The target was a CoA-binding domain-containing protein. Its site lay across helices and neighbouring loops, and mixed nonpolar surface with charged side chains.

Target sequence: MKTLVIGATTNKERYAYKAIHSLVDKSHQVVAIGVKPGMALDVIIETEKLPFKGIDTVTLYINPKVQQEYYEYIVSLHPRRVIFNPGTENPEFYSILEKNNIQYEVACTLVLLATNQY

The binder was a nanobody, numbered here sequentially rather than by an antibody scheme.

Starting sequence: EVQLVESGGGLVQPGGSLRLSCAASGFIDEILEMAWYRQAPGKGRELVAGIFDEGYITYADSVKGRFTISRDNAKNTLYLQMNSLRPEDTAVYYCAALVWIRSGRLEAEMYWGQGTLVTVSS

Predicted complex (target, then binder):
């Protein structure tokens, strides 16, 4: 299943980097968007809202203010679910996702992966 | 490698208070999150409160305003101050730590304590 990580970074100390590492280690396909170009493992960090196809899960590592720029884009990808990691909770976006029949979870991606609940 | 030991559970009347403690020991690489989960009879285990390395704190809606999570990094101890307790707070409370393992395989691993029982009964 293909995962889009939004808020990706090359900084190994950041949760988004660790999430990419864990997703790849568990054989998930990963595409990534961040503010600066680079690579996290073999995953290219894109800086543009590319029209990725077949996205099952979008996991967010961006705050609610930054999320506003992504509402239409994420809806256009029509993923099965969107994951709101700690610090990214956004009731406004929950409403938008519900109106578009897109599921969401408020959860830590690393916890889901570590507990085999991903 | 990480061992978590909870304490502070017990029997308390509705409206009362308890303070849970969780001492972490062993080889501790990078702790990403420490949290309290609970499991009531006949229910699944649920997140109560979590504190992340960056200082982000989350609470389940059912405990907001009544419970306070805190961590003493010098003692590697996690606390849960539980005020205004209700019968529905009755559960086994588990301390949990999400650890990023740097030796061997680089991966996240979840460690659990054995649990401490909290009973809120009139």
């Amino acid at each position: 299943m293909k995962t889009l990580v939004i808020g990706a970074t090359t900084n190994k100390e950041r949760y988004a980097y660790k999430a990419i590492h864990s997703l790849v280690d568990k054989s998930h396909q990963v595409v990534a968007i961040g503010v600066k170009p680079g690579m996290a493992l073999d995953v290219i960090i894109e800086t543009e809202k590319l029209p990725f196809k077949g996205i099952d899960t979008v996991t967010l590592y961006i705050n609610p203010k930054v999320q506003q720029e992504y509402y239409e884009y994420i809806v256009s990808l029509h993923p099965r679910r969107v994951i709101f990691n700690p610090g990214t909770e956004n009731p406004e976006f929950y409403s938008i996702l519900e109106k578009n029949n897109i599921q969401y979870e408020v959860a830590c991606t690393l916890v889901l992966l570590a507990t085999n609940q991903y | 490698e990480v061992q978590l030991v909870e304490s502070g559970g017990g029997l308390v009347q509705p409206g009362g208070s308890l303070r849970l403690s969780c001492a972490a020991s062993g080889f501790i690489d990078e702790i990403l999150e420490m949290a309290w989960y609970r499991q009531a009879p006949g229910k699944g285990r649920e997140l109560v409160a979590g504190i992340f390395d960056e200082g982000y704190i989350t609470y389940a809606d059912s405990v907001k305003g009544r419970f306070t999570i805190s961590r003493d990094n010098a003692k590697n101890t996690l606390y849960l101050q539980m005020n205004s307790l209700r019968p529905e707070d009755t559960a086994v409370y588990y301390c949990a730590a999400l650890v990023w393992i740097r030796s061997g395989r680089l991966e996240a691993e979840m460690y659990w304590g054995q649990g401490t029982l909290v009973t809120v009964s009139s």

All structures and outcomes below came from computation, not from measurement. Each candidate was built on the running best, initially the starting design, and every substitution was in the binder.

With A108H introduced, predicted affinity for the target fell. In CDR3, A108 had only grazed target L110 and A114, so a histidine ring may have been too bulky, though the variant could not be placed reliably.

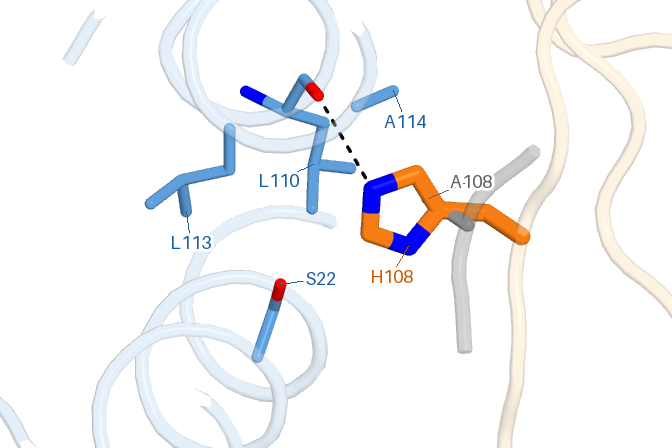
A108H is shown with the old side chain in gray, the new one in orange, and target S22, L110, L113 and A114 in blue. Throughout, dashed lines are the polar contacts of just the one model drawn; the discussion ignores those that don't recur across predictions.

When M110K was introduced, the modelled complex was weaker. M110 of CDR3 had rested against target T115. No dependable pose emerged, but a charged tip plausibly suited that contact less than nonpolar methionine did.

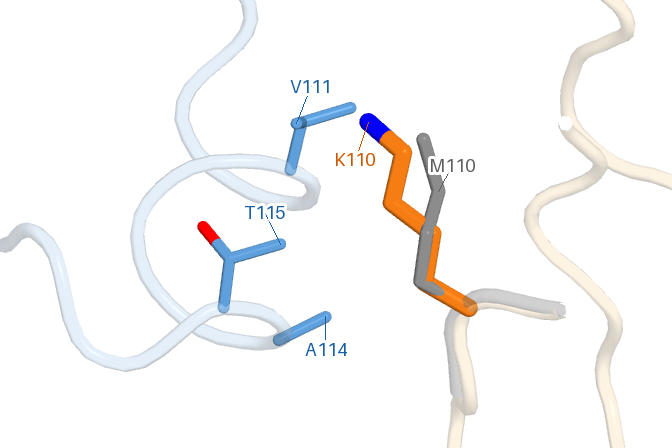
M110K is overlaid on the earlier pose beside target V111, A114 and T115.

With E30Y, the target was expected to be held more weakly. E30 of CDR1 had formed a salt bridge with target K18 while lying near the like-charged target E13. Tyrosine's placement was uncertain, leaving added bulk and lost charge as possible causes.

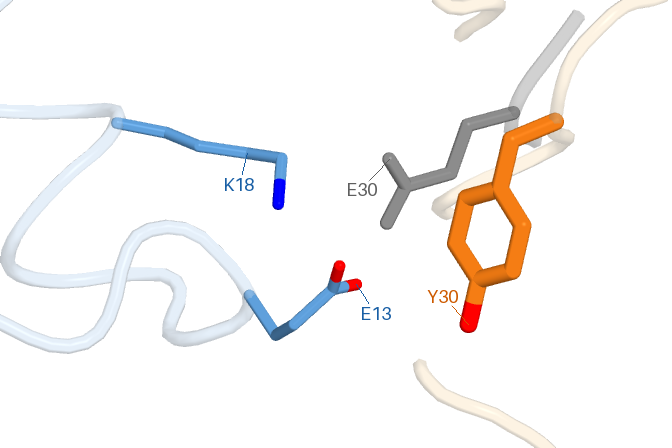
E30Y is overlaid on the earlier pose beside target E13 and K18.

After E54T+Y56F+W100L, the binder showed a predicted loss in affinity. In CDR2, E54 had brushed target R14 and Y56 had lain against target G87, while W100 of CDR3 had covered target K18 and H21. Losing the broad tryptophan ring may have mattered, but there was no trustworthy pose and no substitution was isolated.

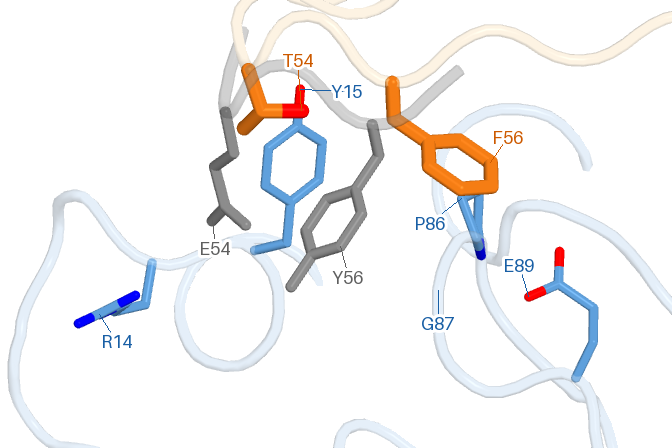
E54T+Y56F appears with target R14, Y15, P86, G87 and E89.

With L32M+F52P+M110V introduced, computed affinity fell. L32 of CDR1 had nestled against target Y15 and K18, F52 of CDR2 against target Y15, P86 and C108, and M110 against target T115. Proline can distort a strand, although the unresolved complex left the cause open.

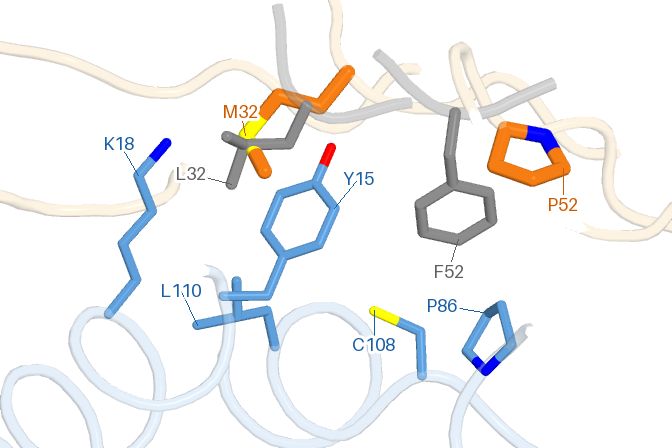
L32M+F52P appears with target Y15, K18, P86, C108 and L110.

When L106P was introduced, the predicted complex was tighter. This CDR3 position kept its backbone hydrogen bond to target H21, and proline also settled against that histidine. The added contact probably explained the gain, and L106P was carried forward.

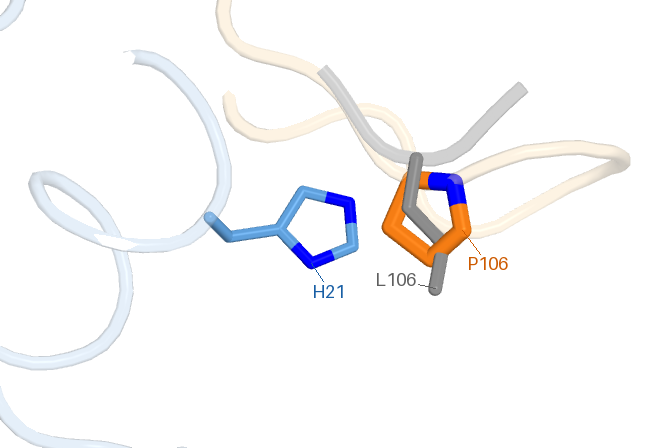
L106P appears beside target H21.

With L98F, the target was predicted to be held far more weakly. L98 of CDR3 had fitted against target L110 and V111, a nonpolar patch on a helix. The variant had no reliable pose, but since phenylalanine is also hydrophobic, size or shape seemed the likely problem.

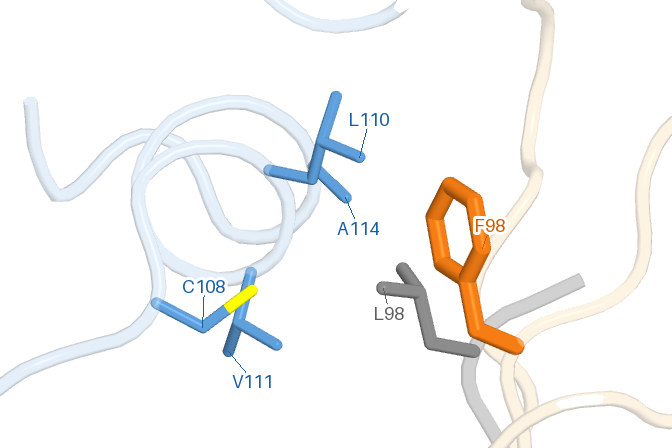
L98F is overlaid on the earlier pose beside target C108, L110, V111 and A114.

After E54T+W100L+E107R, the binder showed a large loss in computed affinity. E54 had made no lasting contact, W100 had leaned on target K18 and H21, and E107 of CDR3 had sat near target D25. The new arrangement was uncertain, though only W100L replaced a side chain that had been closely fitted to the target.

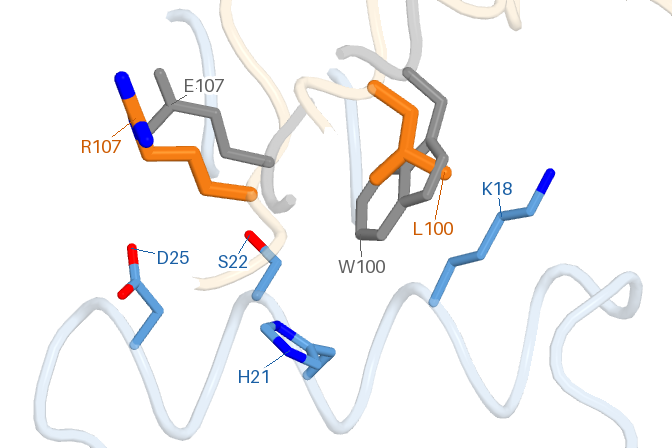
W100L+E107R appears with target K18, H21, S22 and D25.

With F52S+Y56R+L98Q introduced, predicted affinity fell steeply. F52 and L98 had supplied nonpolar contacts, while Y56 had lain along target P86 and G87, hydrogen bonding to the G87 backbone and to target E89. No credible pose remained. Making so much of the interface polar may have been costly, but the substitutions could not be separated.

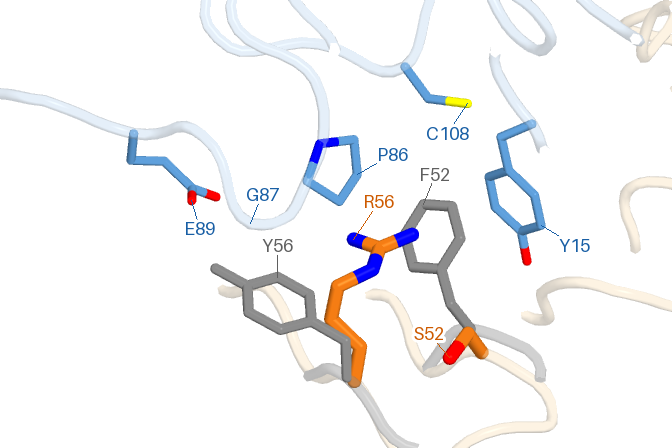
F52S+Y56R is overlaid on the earlier pose beside target Y15, P86, G87, E89 and C108.

When E107R was introduced alone, the modelled complex was tighter. Glutamate had put a negative charge near target D25, whereas arginine made no persistent contact. The benefit therefore probably came from relieving repulsion, and E107R joined L106P in the running best.

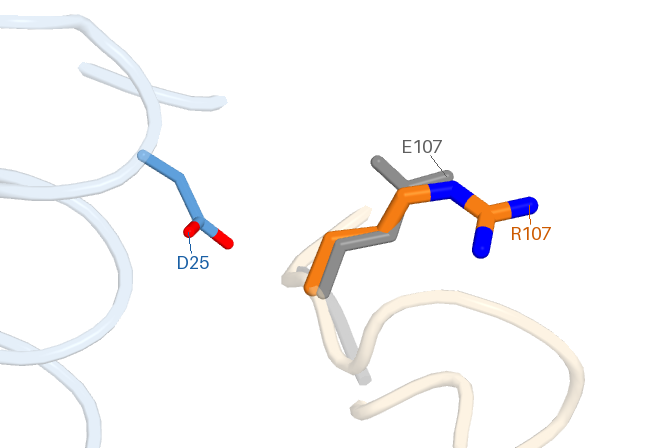
E107R appears beside target D25.

With A108M, the target was expected to be held more weakly. Alanine had skimmed target S22, L110 and A114, whereas methionine pressed against target K18 and L110. Elsewhere, binder D53 gained a hydrogen bond to target Y15, but binder R105 lost its contact with target D25. Together with A108H, this suggested that a larger residue here disturbed the surrounding fit.

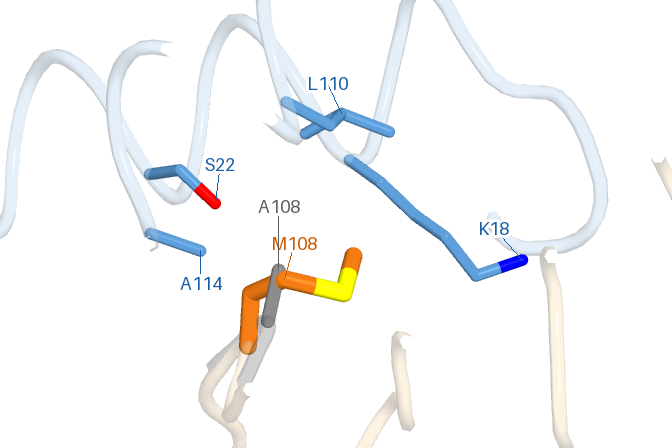
A108M appears with target K18, S22, L110 and A114.

After Y56R, predicted affinity was about level with the running best. Arginine still lay along target P86 and G87 but lacked tyrosine's hydrogen bond to target E89, while binder D53 gained one to target Y15. These changes may have offset each other, and Y56 was retained.

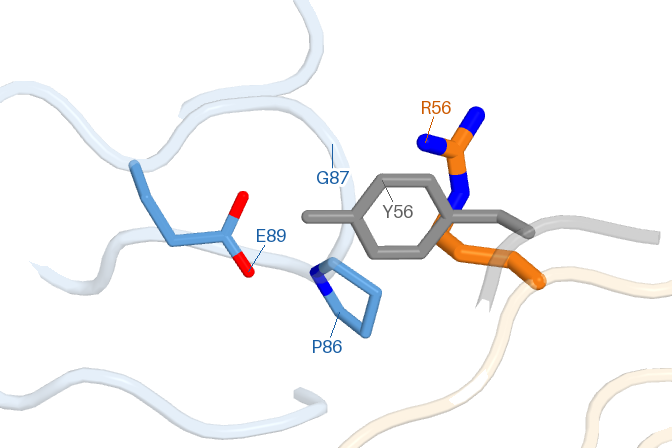
Y56R appears with target P86, G87 and E89.

With I28T+E30D+E54T introduced, computed affinity rose. Position 28 of CDR1 made no consistent contact before or after. D30 remained near target E13 and lacked the salt bridge to target K18, while T54 brushed target Y15 instead of R14. Binder D53 gained a hydrogen bond to Y15, but that had also happened in candidates that did not improve, so the contacts did not clearly explain the gain. All three substitutions were carried forward.

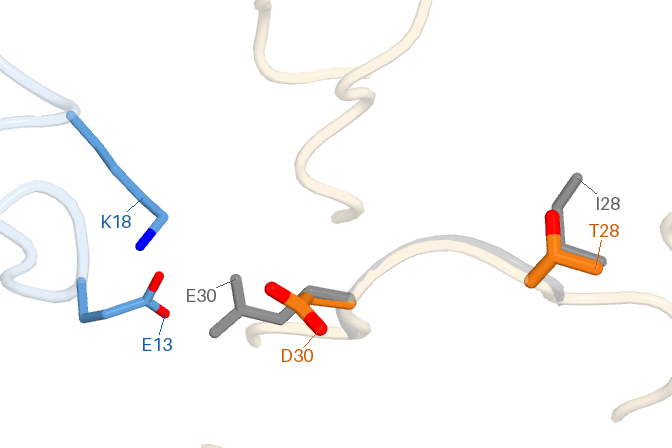
I28T+E30D appears with target E13 and K18.

When F52Y+Y56F+R105L was introduced, the predicted complex was weaker. Both aromatic positions kept their neighbours, but F56 had no hydroxyl to bond with target E89. In CDR3, L105 gave up arginine's salt bridge to target D25 and only grazed that residue and target H21. Either polar loss could have contributed.

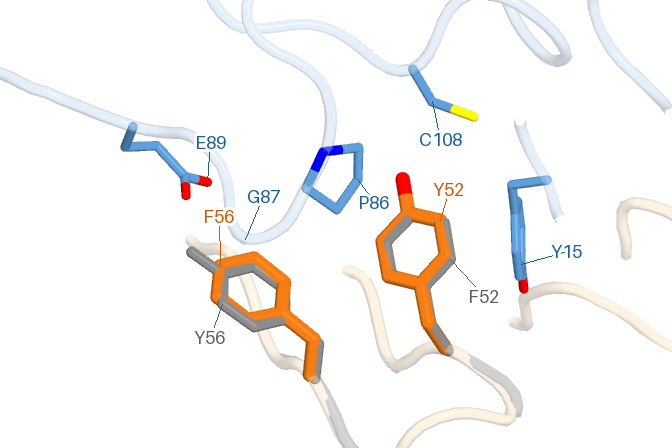
F52Y+Y56F appears with target Y15, P86, G87, E89 and C108.

With F52N, the target was predicted to be held about as tightly. Phenylalanine had fitted against target Y15, P86 and C108, whereas asparagine scarcely reached Y15. The ring apparently contributed less than its contacts implied, although F52 stayed in the running best.

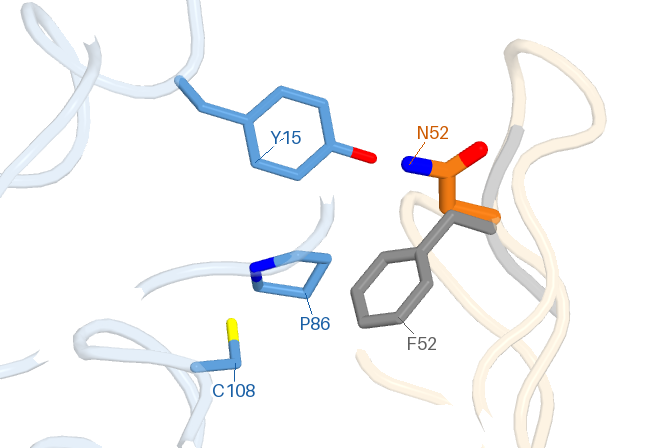
F52N appears with target Y15, P86 and C108.

After E33T+F52V+L98Y, the binder showed a large predicted loss in affinity. E33 of CDR1 had lightly touched target V111, F52 had met target Y15, P86 and C108, and L98 had sat against target L110 and V111. The variant could not be positioned with confidence. The result for L98F made another ring at 98 the leading suspect, without proving it responsible.

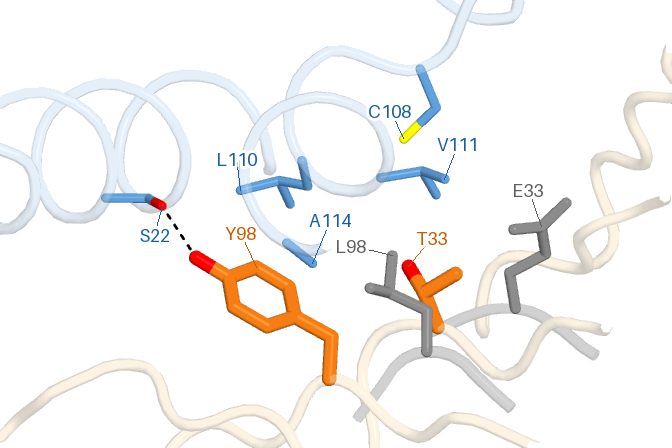
E33T+L98Y appears with target S22, C108, L110, V111 and A114.

With P106D introduced, computed affinity held roughly steady. Aspartate stayed against target H21 but lost the backbone hydrogen bond. Binder Y56 gained a hydrogen bond to the target G87 backbone, and the binder A108 backbone gained one to target S22. Meanwhile, Y56 no longer rested on target E89, and binder D30 was no longer close to target E13. The changes seemed to balance, and P106 was kept.

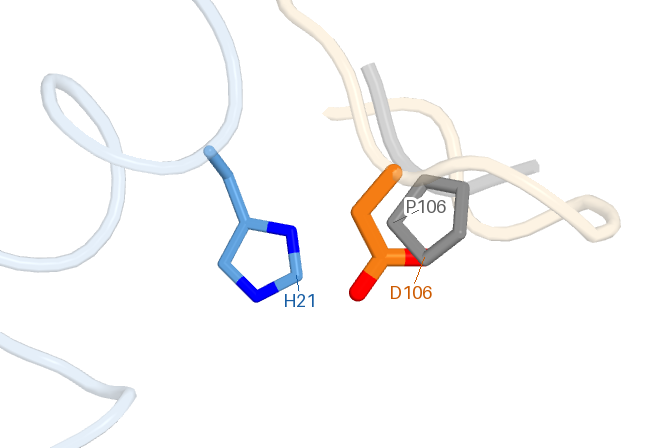
P106D appears beside target H21.

When L32E was introduced, the modelled complex was far weaker. Glutamate kept both the contact and the backbone hydrogen bond with target Y15, and replaced leucine's close fit against target K18 with a salt bridge. Binder D53 also stopped resting on Y15. The new ion pair probably could not repay the cost of removing water from a charge and giving up nonpolar contact.

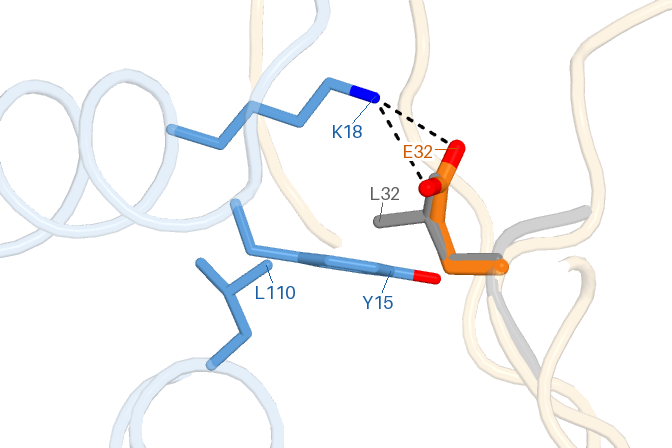
L32E appears with target Y15, K18 and L110.

The best design overall carried I28T+E30D+E54T+L106P+E107R. It was predicted to bind far better than the start, and its interface was modelled with confidence.

Final sequence: EVQLVESGGGLVQPGGSLRLSCAASGFTDDILEMAWYRQAPGKGRELVAGIFDTGYITYADSVKGRFTISRDNAKNTLYLQMNSLRPEDTAVYYCAALVWIRSGRPRAEMYWGQGTLVTVSS

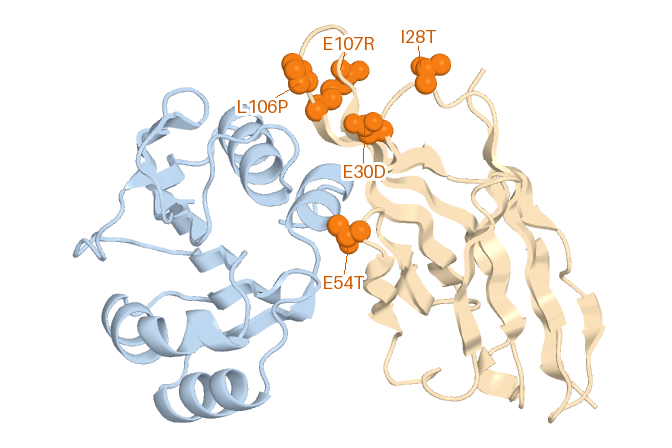
The final complex is shown with the target in pale blue, the binder in pale orange, and side chains that differ from the start as orange spheres.

Against this target, the predictions most clearly favored leucine at binder position 32, against target Y15 and K18, and at 98, against target L110 and V111. They also preferred a small alanine at 108 and methionine over lysine at 110. Binder W100 on target K18 and H21, and binder R105 paired with target D25, looked worth keeping, although both were changed only in combinations.

Near target H21 and D25, the predictions favored proline or aspartate at binder position 106 and arginine over glutamate at 107. Binder T28, D30 and T54 were supported only as a group, while position 52 tolerated asparagine and 56 tolerated arginine. The choices to avoid, as modelled, were a negative charge at 32 or 107, an aromatic ring at 30 or 98, extra bulk at 108 and lysine at 110.